# Side-chain edits in a minibinder against an archaeal TrmJ/YjtD family RNA methyltransferase

The target was a TrmJ/YjtD family RNA methyltransferase from Archaea.

Target sequence: MISVVLLGSETSGNIGAIARAMKNFDLKNLIIINPKTDHTNDEALHRAKHAKKVLKNAKIKNYSYFDKKSEDSIFKDFDIIIATTSVLGSDYNIPRLPLTPETLFKNLDFTKKIVLVFGRDGSGLTNKEIKKCDLVLTIPSSANYPALNISHAAAIIFYEIYKITGSNKVNSHIIDASRKEREVILKKINKILDRLEFSTPEKKQTQKIAWENIVNKSFITKREAYALLGFLSKLEKEYE

Starting binder sequence: MTEEEEEIKQRFIRAIIKIIGELKKAIIDVDEALKKDPNSEFYQSMLRRLEAQKDALRSLAYDLQ

A model of the two together, with the target as the first chain:
Amino acid sequence: MISVVLLGSETSGNIGAIARAMKNFDLKNLIIINPKTDHTNDEALHRAKHAKKVLKNAKIKNYSYFDKKSEDSIFKDFDIIIATTSVLGSDYNIPRLPLTPETLFKNLDFTKKIVLVFGRDGSGLTNKEIKKCDLVLTIPSSANYPALNISHAAAIIFYEIYKITGSNKVNSHIIDASRKEREVILKKINKILDRLEFSTPEKKQTQKIAWENIVNKSFITKREAYALLGFLSKLEKEYE
Amino acid sequence: MTEEEEEIKQRFIRAIIKIIGELKKAIIDVDEALKKDPNSEFYQSMLRRLEAQKDALRSLAYDLQ
Repeated sequence: MISVVLLGSETSGNIGAIARAMKNFDLKNLIIINPKTDHTNDEALHRAKHAKKVLKNAKIKNYSYFDKKSEDSIFKDFDIIIATTSVLGSDYNIPRLPLTPETLFKNLDFTKKIVLVFGRDGSGLTNKEIKKCDLVLTIPSSANYPALNISHAAAIIFYEIYKITGSNKVNSHIIDASRKEREVILKKINKILDRLEFSTPEKKQTQKIAWENIVNKSFITKREAYALLGFLSKLEKEYE
Repeated sequence: MTEEEEEIKQRFIRAIIKIIGELKKAIIDVDEALKKDPNSEFYQSMLRRLEAQKDALRSLAYDLQ
């Protein structure tokens, strides 16, 4: 379960845009810590469009929620707290050791209670706030202009999660062959090649390398892998 | 080979992230104990070690990615 925290939100339009992005990617649980603006004013609701319920159901907390000693605490409510930060262009000021969305979300256990924490529109999260979190996430961007608008950063992050956890996938009925399936294909090919006579050992090795490259680079589907396995199994029987 | 090495790396990062979550839970438990005994050098020392371990694992995950 993924929840979203906005800490110190300054612009109602950005809150509305983030709520819209949340609904676009099937996220609904919003918490706003120490807001500097009204998340239900006309601008926020207008920007949210059909996501007004995300704003209206949002929980408002004071800053003590971000304190381990508080009885009502983010640290007690969630199993994993992920700070978000912009990638700054300065090479000597990378103090947080962030993970990219690809690395983090590929390896995250989504059965846990997870919260993404976004900071203030202009200044983001402080170093002290980031240090309280469990993991740090950044979106790699151009060194020429690395700072993203917070609503754009949120949308990118939500999409990266949705790619892993979402139900709506293009061509969801077409499945790529697994690594294991590709390995079985190559084992069968190699077994057949070992039974064929080649004029030199180099020619056999060339074929083994070629088939390895073809199978691993061709992006074969599961259906194509099964068809190929059936053909190779028939060939193996012919040479047994 | 490169593909197999990449998979092993990702499994290692996944284990690191899991352990970070477990360390966070242990840190919260020690913080609760410190509420009851704020001057305990035992719990204060334990908290520092757990936080250092979590920081080290975060650094390792960054280096491996």

All structures and effects on binding described here were computed by a structure prediction model and are presumably reasonable estimates, but none was measured.

Step 1. The edit p.Ile17Leu was made to the starting binder, the initial baseline, and the predicted outcome for binding was a large decline. Ile17, in the binder's first helix, had packed against target Asn107 and Leu135, whereas the leucine variant could not be placed on the target with confidence. Leucine matches isoleucine in size and hydrophobicity but branches further from the backbone, so shape probably mattered here. The baseline was retained.

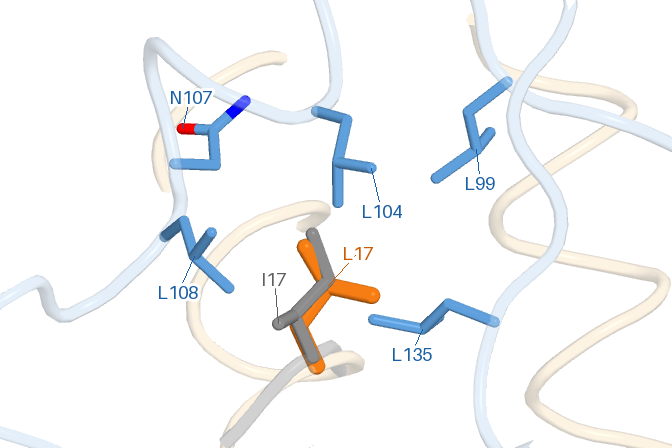
The site of p.Ile17Leu near target Leu99, Leu104, Asn107, Leu108 and Leu135, with the old side chain in gray, the new one in orange and target residues in blue. Only one of the repeated predictions is pictured each time, with dashes for its possible hydrogen bonds; some don't hold up in repeat predictions, and the text doesn't count them.

Step 2. The modelled effect of p.Ile17Met was a large reduction in target engagement relative to the baseline. No reliable bound arrangement emerged to compare with the packing of Ile17 on target Asn107 and Leu135. Methionine is also hydrophobic, but longer, unbranched and more flexible, which suggested that nonpolar character alone was insufficient. Isoleucine was kept.

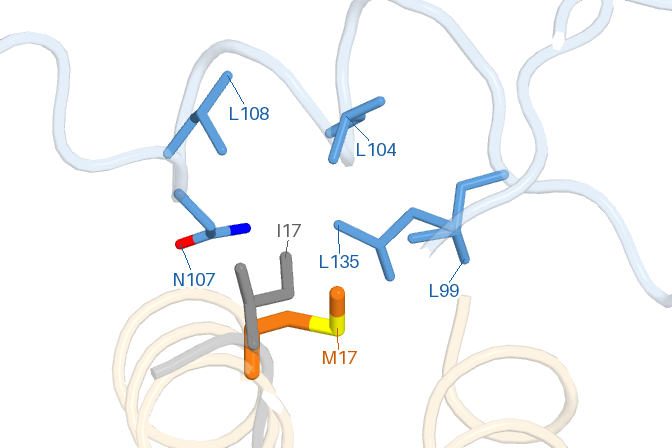
The edit p.Ile17Met beside target Asn107, Leu135 and neighbouring leucines.

Step 3. The model suggested that p.Ile13Asn severely hindered recognition of the target. Binder Ile13, one helical turn before Ile17, had rested on target Thr103 and Asn107; with asparagine, the binder's position became uncertain. Although both target residues are polar, they may have served mainly as a packing surface, poorly matched by a smaller side chain ending in an amide. The edit was discarded.

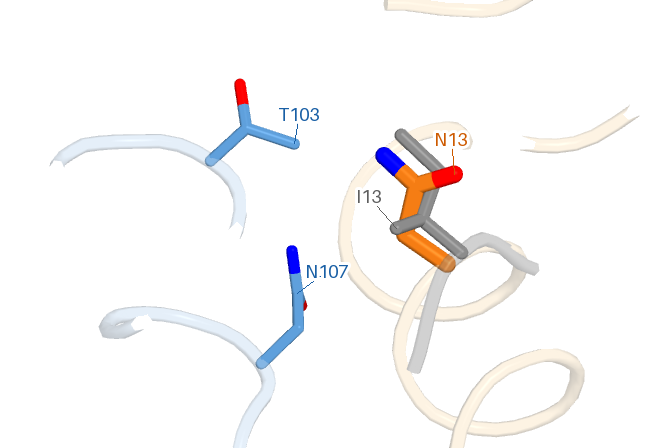
Close-up of p.Ile13Asn with target Thr103 and Asn107.

Step 4. The binder received p.Asp31Tyr, and the predicted result was an improvement in binding. Asp31, further along the first helix, had only grazed target Lys68, whereas tyrosine packed against both Lys68 and Lys69. An aromatic ring can lie along the hydrocarbon portion of a lysine, which plausibly outweighed the loss of a complementary charge. Binder Ile28 also gained packing on Lys68, and binder Lys54 packed on target Asp134 while approaching the like-charged Lys68. Binder Ala61 lost contact with target Leu99. This variant became the baseline.

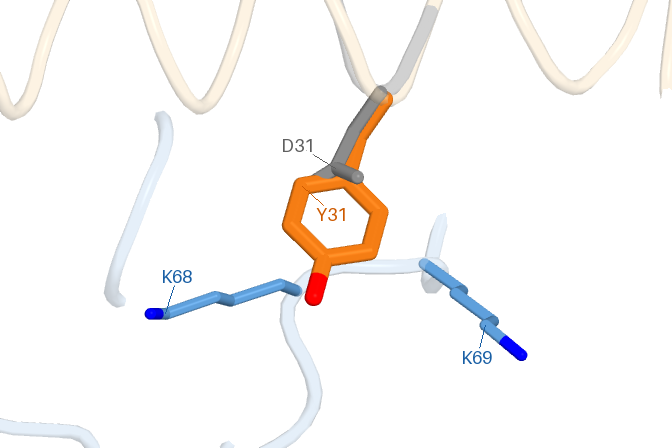
The edit p.Asp31Tyr alongside target Lys68 and Lys69.

Step 5. With p.Lys35Arg, computed target engagement was reduced relative to the new baseline. Lys35, in the binder's first helix, had packed on target Lys69, hydrogen-bonded to its backbone and formed a salt bridge with Glu71. Arginine lost these interactions and retained only an unfavourable proximity to the positive target Lys76. Its broader charged group apparently could not take the place of the lysine amine, so lysine remained.

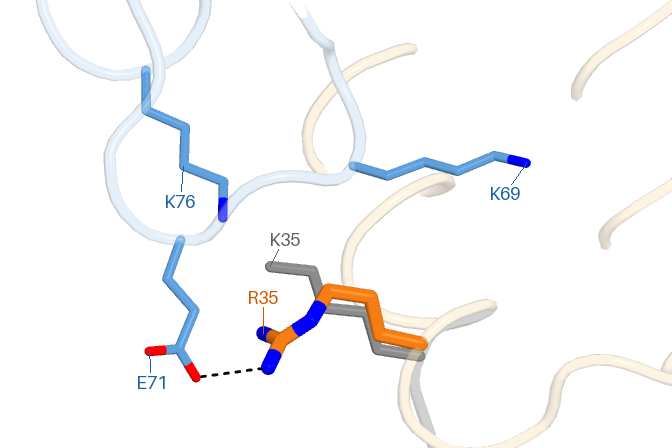
The site of p.Lys35Arg with target Lys69, Glu71 and Lys76.

Step 6. According to the model, p.Ile20Met hindered recognition. In the baseline, first-helix Ile20 packed on target Asp134, and methionine reached Leu135 as well. However, binder Lys54 lost its salt bridge and packing with Asp134, bonding instead to the backbone of target Lys131 and Cys133, while binder Asp55 paired with Lys131. The longer side chain may have disturbed the favourable charge pairing at Asp134 by more than the new contacts repaid. The baseline stood.

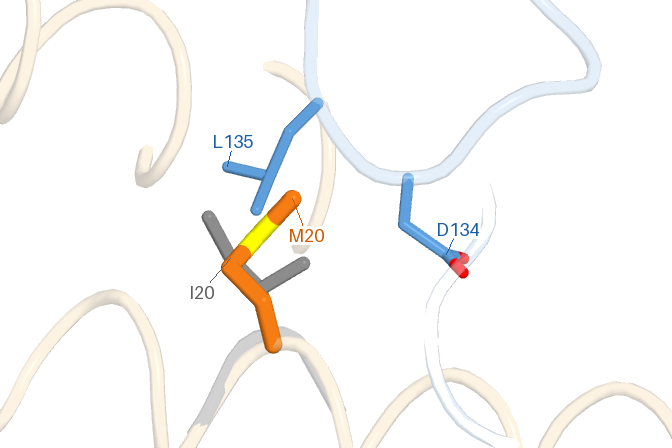
Close-up of p.Ile20Met against target Asp134 and Leu135.

Step 7. The edit p.Ile13Ala was introduced, and binding was predicted to decline sharply. The model found no dependable placement for this variant. Alanine favours helices and is nonpolar, but its methyl group could hardly reproduce the packing of isoleucine on target Thr103 and Asn107. Together with the asparagine result, this implied a need for hydrophobic bulk at binder position 13, and Ile13 was retained.

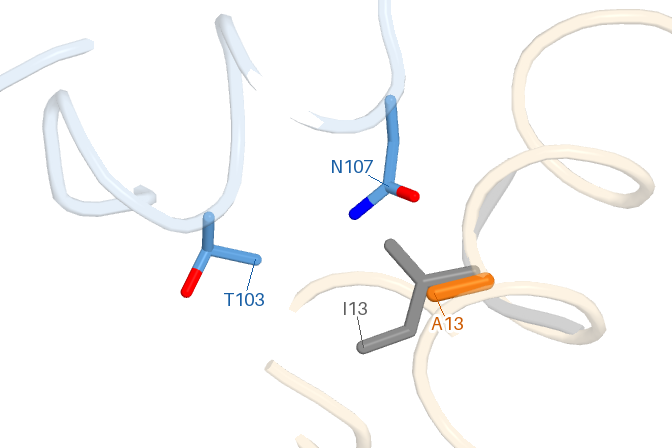
The edit p.Ile13Ala opposite target Thr103 and Asn107.

Step 8. The expected effect of p.Ser59Arg was improved target engagement relative to the baseline. Ser59, in the binder's second helix, had scarcely reached target Leu97, whereas arginine packed against it. No salt bridge appeared, so the benefit probably came from the long aliphatic stem covering this loop leucine while the charged tip remained solvated. The edit was carried forward with Tyr31 as the new baseline.

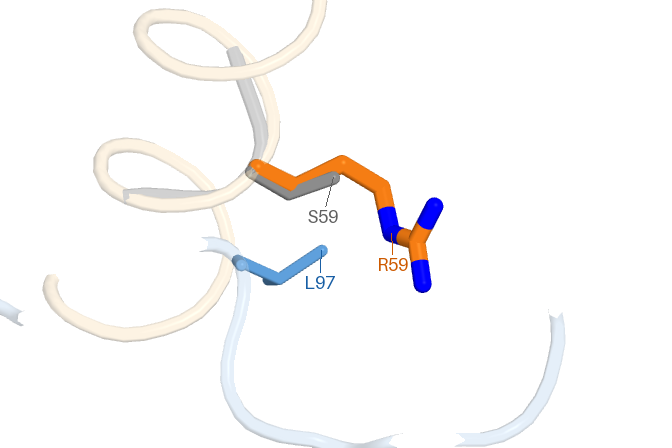
The site of p.Ser59Arg next to target Leu97.

Step 9. The model indicated that p.Ile17Gln greatly impaired recognition. In place of a complex with binder Ile17 seated on target Asn107 and Leu135, it gave no trustworthy arrangement. Glutamine introduced a polar group beside a hydrophobic surface, but since leucine and methionine had also fared badly, the likelier common cause was loss of the compact, beta-branched shape of isoleucine. The edit was not adopted.

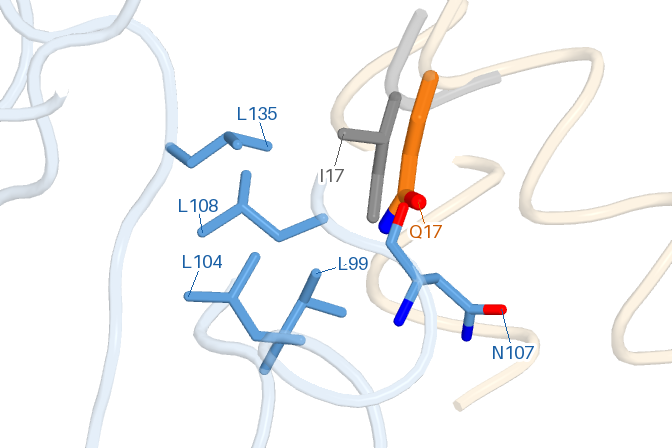
Close-up of p.Ile17Gln among target Leu99, Leu104, Asn107, Leu108 and Leu135.

Step 10. The binder was altered by p.Arg14Met, with a large decline in binding as the predicted outcome. Arg14, in the first helix, had hydrogen-bonded to the backbone of target Lys106 and to Asn107, on which it also packed. The methionine variant lacked a well-defined binding position. Methionine preserves much of the length of arginine but cannot donate side-chain hydrogen bonds, so those bonds were probably important. Arginine stayed in the baseline.

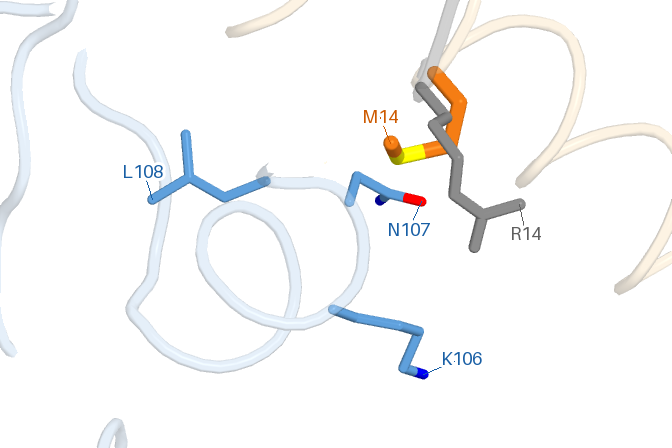
The edit p.Arg14Met near target Lys106, Asn107 and Leu108.

Step 11. Under p.Glu3Pro, modelled target engagement was comparable to that of the baseline. Neither residue made a persistent target contact from this position at the start of the binder's first helix, where proline is generally tolerated. Binder Lys54 lost its packing on target Asp134, evidently at little cost. The baseline was left unchanged.

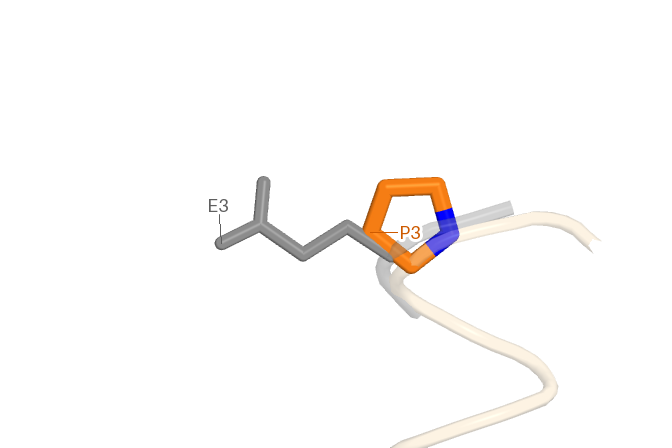
Close-up of p.Glu3Pro, with no target residue near enough to be drawn.

Step 12. The model suggested that p.Tyr62Phe had little effect on recognition. At this position in the binder's second helix, both rings packed on target Leu97 and Pro98. The aromatic surface therefore seemed to supply the contact with this hydrophobic loop, and the hydroxyl group appeared dispensable. As phenylalanine offered no clear gain, tyrosine was kept.

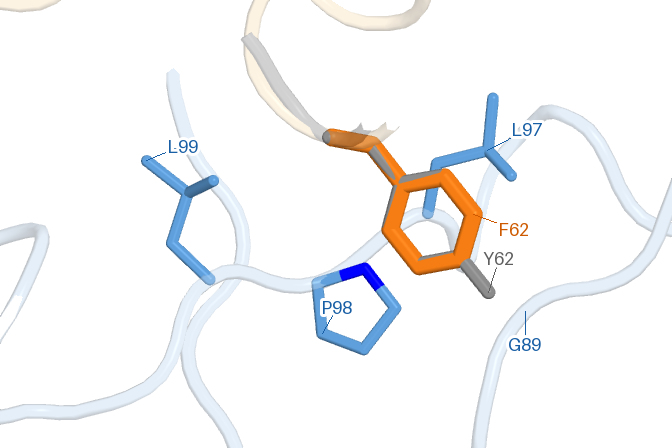
The site of p.Tyr62Phe with target Gly89, Leu97, Pro98 and Leu99.

Step 13. The edit p.Gln65Met was made, and the computed outcome was a steep decline in binding. Gln65, the binder's last residue, had hydrogen-bonded to the backbone of target Pro98 and Thr100 and to Thr103, while packing on Leu99 and Thr103. Methionine packed on Leu99, Thr100 and Thr103 but formed none of those bonds, suggesting that the amide anchored this end of the binder. Binder Arg14 also lost its bond to the target Lys106 backbone, a loss that a new bond from binder Arg58 to the target Cys133 backbone did not appear to offset. Gln65 was retained.

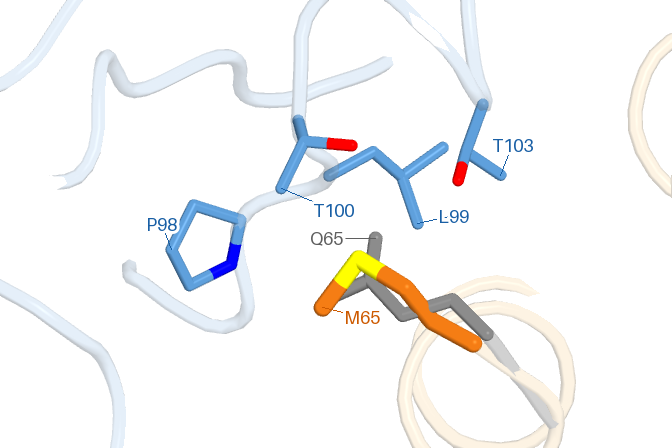
The edit p.Gln65Met beside target Pro98, Leu99, Thr100 and Thr103.

Step 14. The predicted effect of p.Tyr31Trp was reduced target engagement relative to the baseline. Tryptophan packed on target Lys68 and Lys69, as tyrosine had, so the direct contacts did not explain the difference. One helical turn away, binder Lys35 lost its salt bridge with target Glu71, perhaps because the larger ring crowded it. Binder Lys54 was relieved of its proximity to Lys68, apparently without enough benefit to compensate. Tyr31 remained.

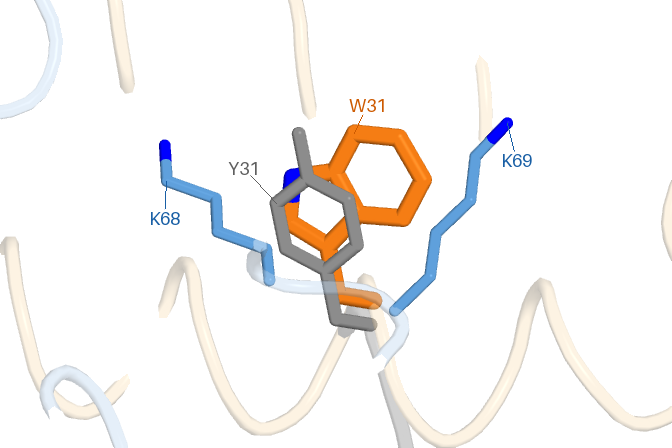
Close-up of p.Tyr31Trp with target Lys68 and Lys69.

Step 15. In the model, p.Glu51Gln strongly hindered recognition. Glu51, in the binder's second helix, had formed a salt bridge with target Lys68, and the glutamine variant could not be positioned reliably. Because the edit removed a charge while nearly preserving shape, the charge was probably the essential feature, perhaps also easing repulsion between Lys68 and binder Lys54. The baseline kept its glutamate.

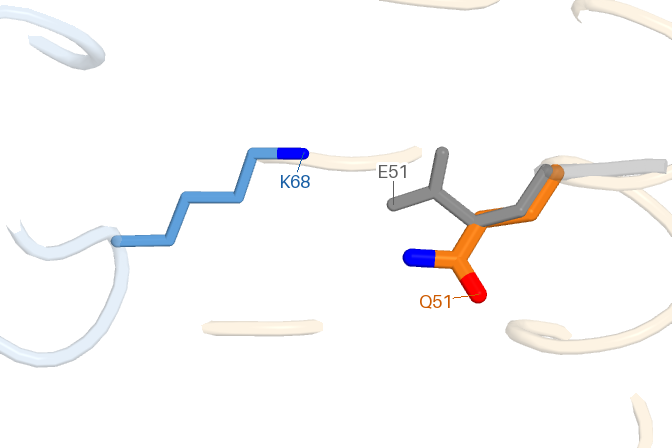
The edit p.Glu51Gln facing target Lys68.

Step 16. The edit p.Lys24Tyr was applied, and the expected outcome for binding was a large decline. Lys24, in the binder's first helix, had hydrogen-bonded to the backbone of target Phe75 and Phe78 and packed on Phe75, Asp79 and Asp134. Tyrosine kept the Phe75 bond and packed on Phe75, Ile81 and Asp134, but lost the Phe78 bond. Binder Lys25 gained a salt bridge with target Asp79 while nearing the like-charged Lys112, and binder Lys54 lost its salt bridge and packing with Asp134. A flexible, positive side chain seemed better suited than a neutral ring to this site of backbone carbonyls and acidic residues. The edit was set aside.

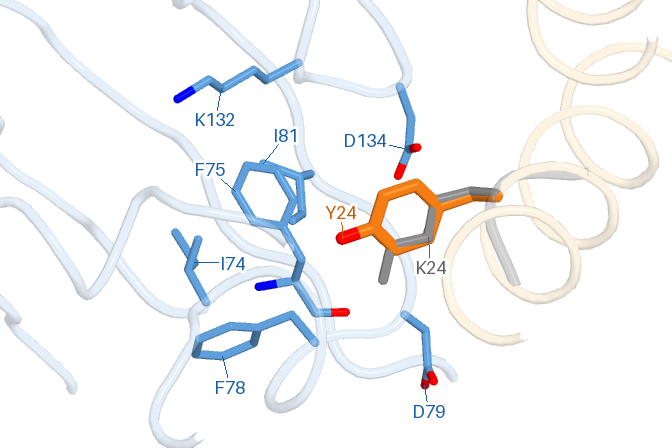
The site of p.Lys24Tyr among target Phe75, Phe78, Asp79, Ile81 and Asp134.

The best design overall carried p.Asp31Tyr/p.Ser59Arg. It was predicted to bind better than the starting binder, and its interface was modelled with confidence.

Final binder sequence: MTEEEEEIKQRFIRAIIKIIGELKKAIIDVYEALKKDPNSEFYQSMLRRLEAQKDALRRLAYDLQ

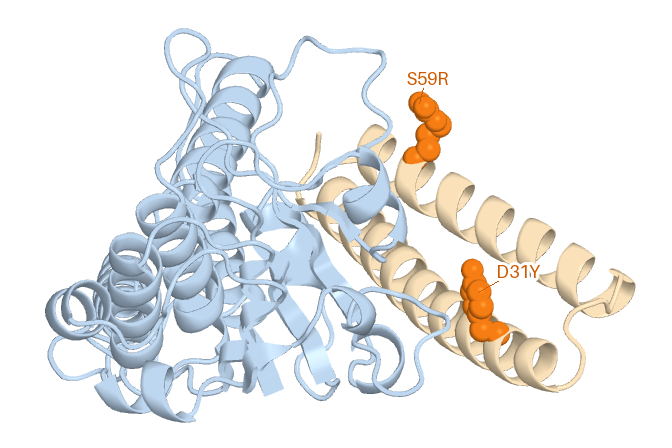
The final complex, with the target in pale blue, the binder in pale orange and the side chains from p.Asp31Tyr/p.Ser59Arg as orange spheres.

For this target, the predictions favoured isoleucine at binder positions 13, 17 and 20, packing along target Thr103, Asn107, Asp134 and Leu135. They also favoured specific polar partners: binder Arg14 for target Lys106 and Asn107, Lys24 for the Phe75 and Phe78 backbone, Lys35 for Glu71, Glu51 for Lys68, and Gln65 for the stretch from Pro98 to Thr103. The predicted gains came where short side chains had hardly reached the target, with tyrosine at binder position 31 covering Lys68 and Lys69 and arginine at 59 covering Leu97. Either tyrosine or phenylalanine served at position 62.

The predictions argued against reshaping or shrinking the isoleucines, exchanging hydrogen-bonding side chains for methionine, neutralising Glu51, and placing bulkier residues at binder positions 24, 31 and 35. They favoured added packing only where the surrounding hydrogen bonds and salt bridges were preserved.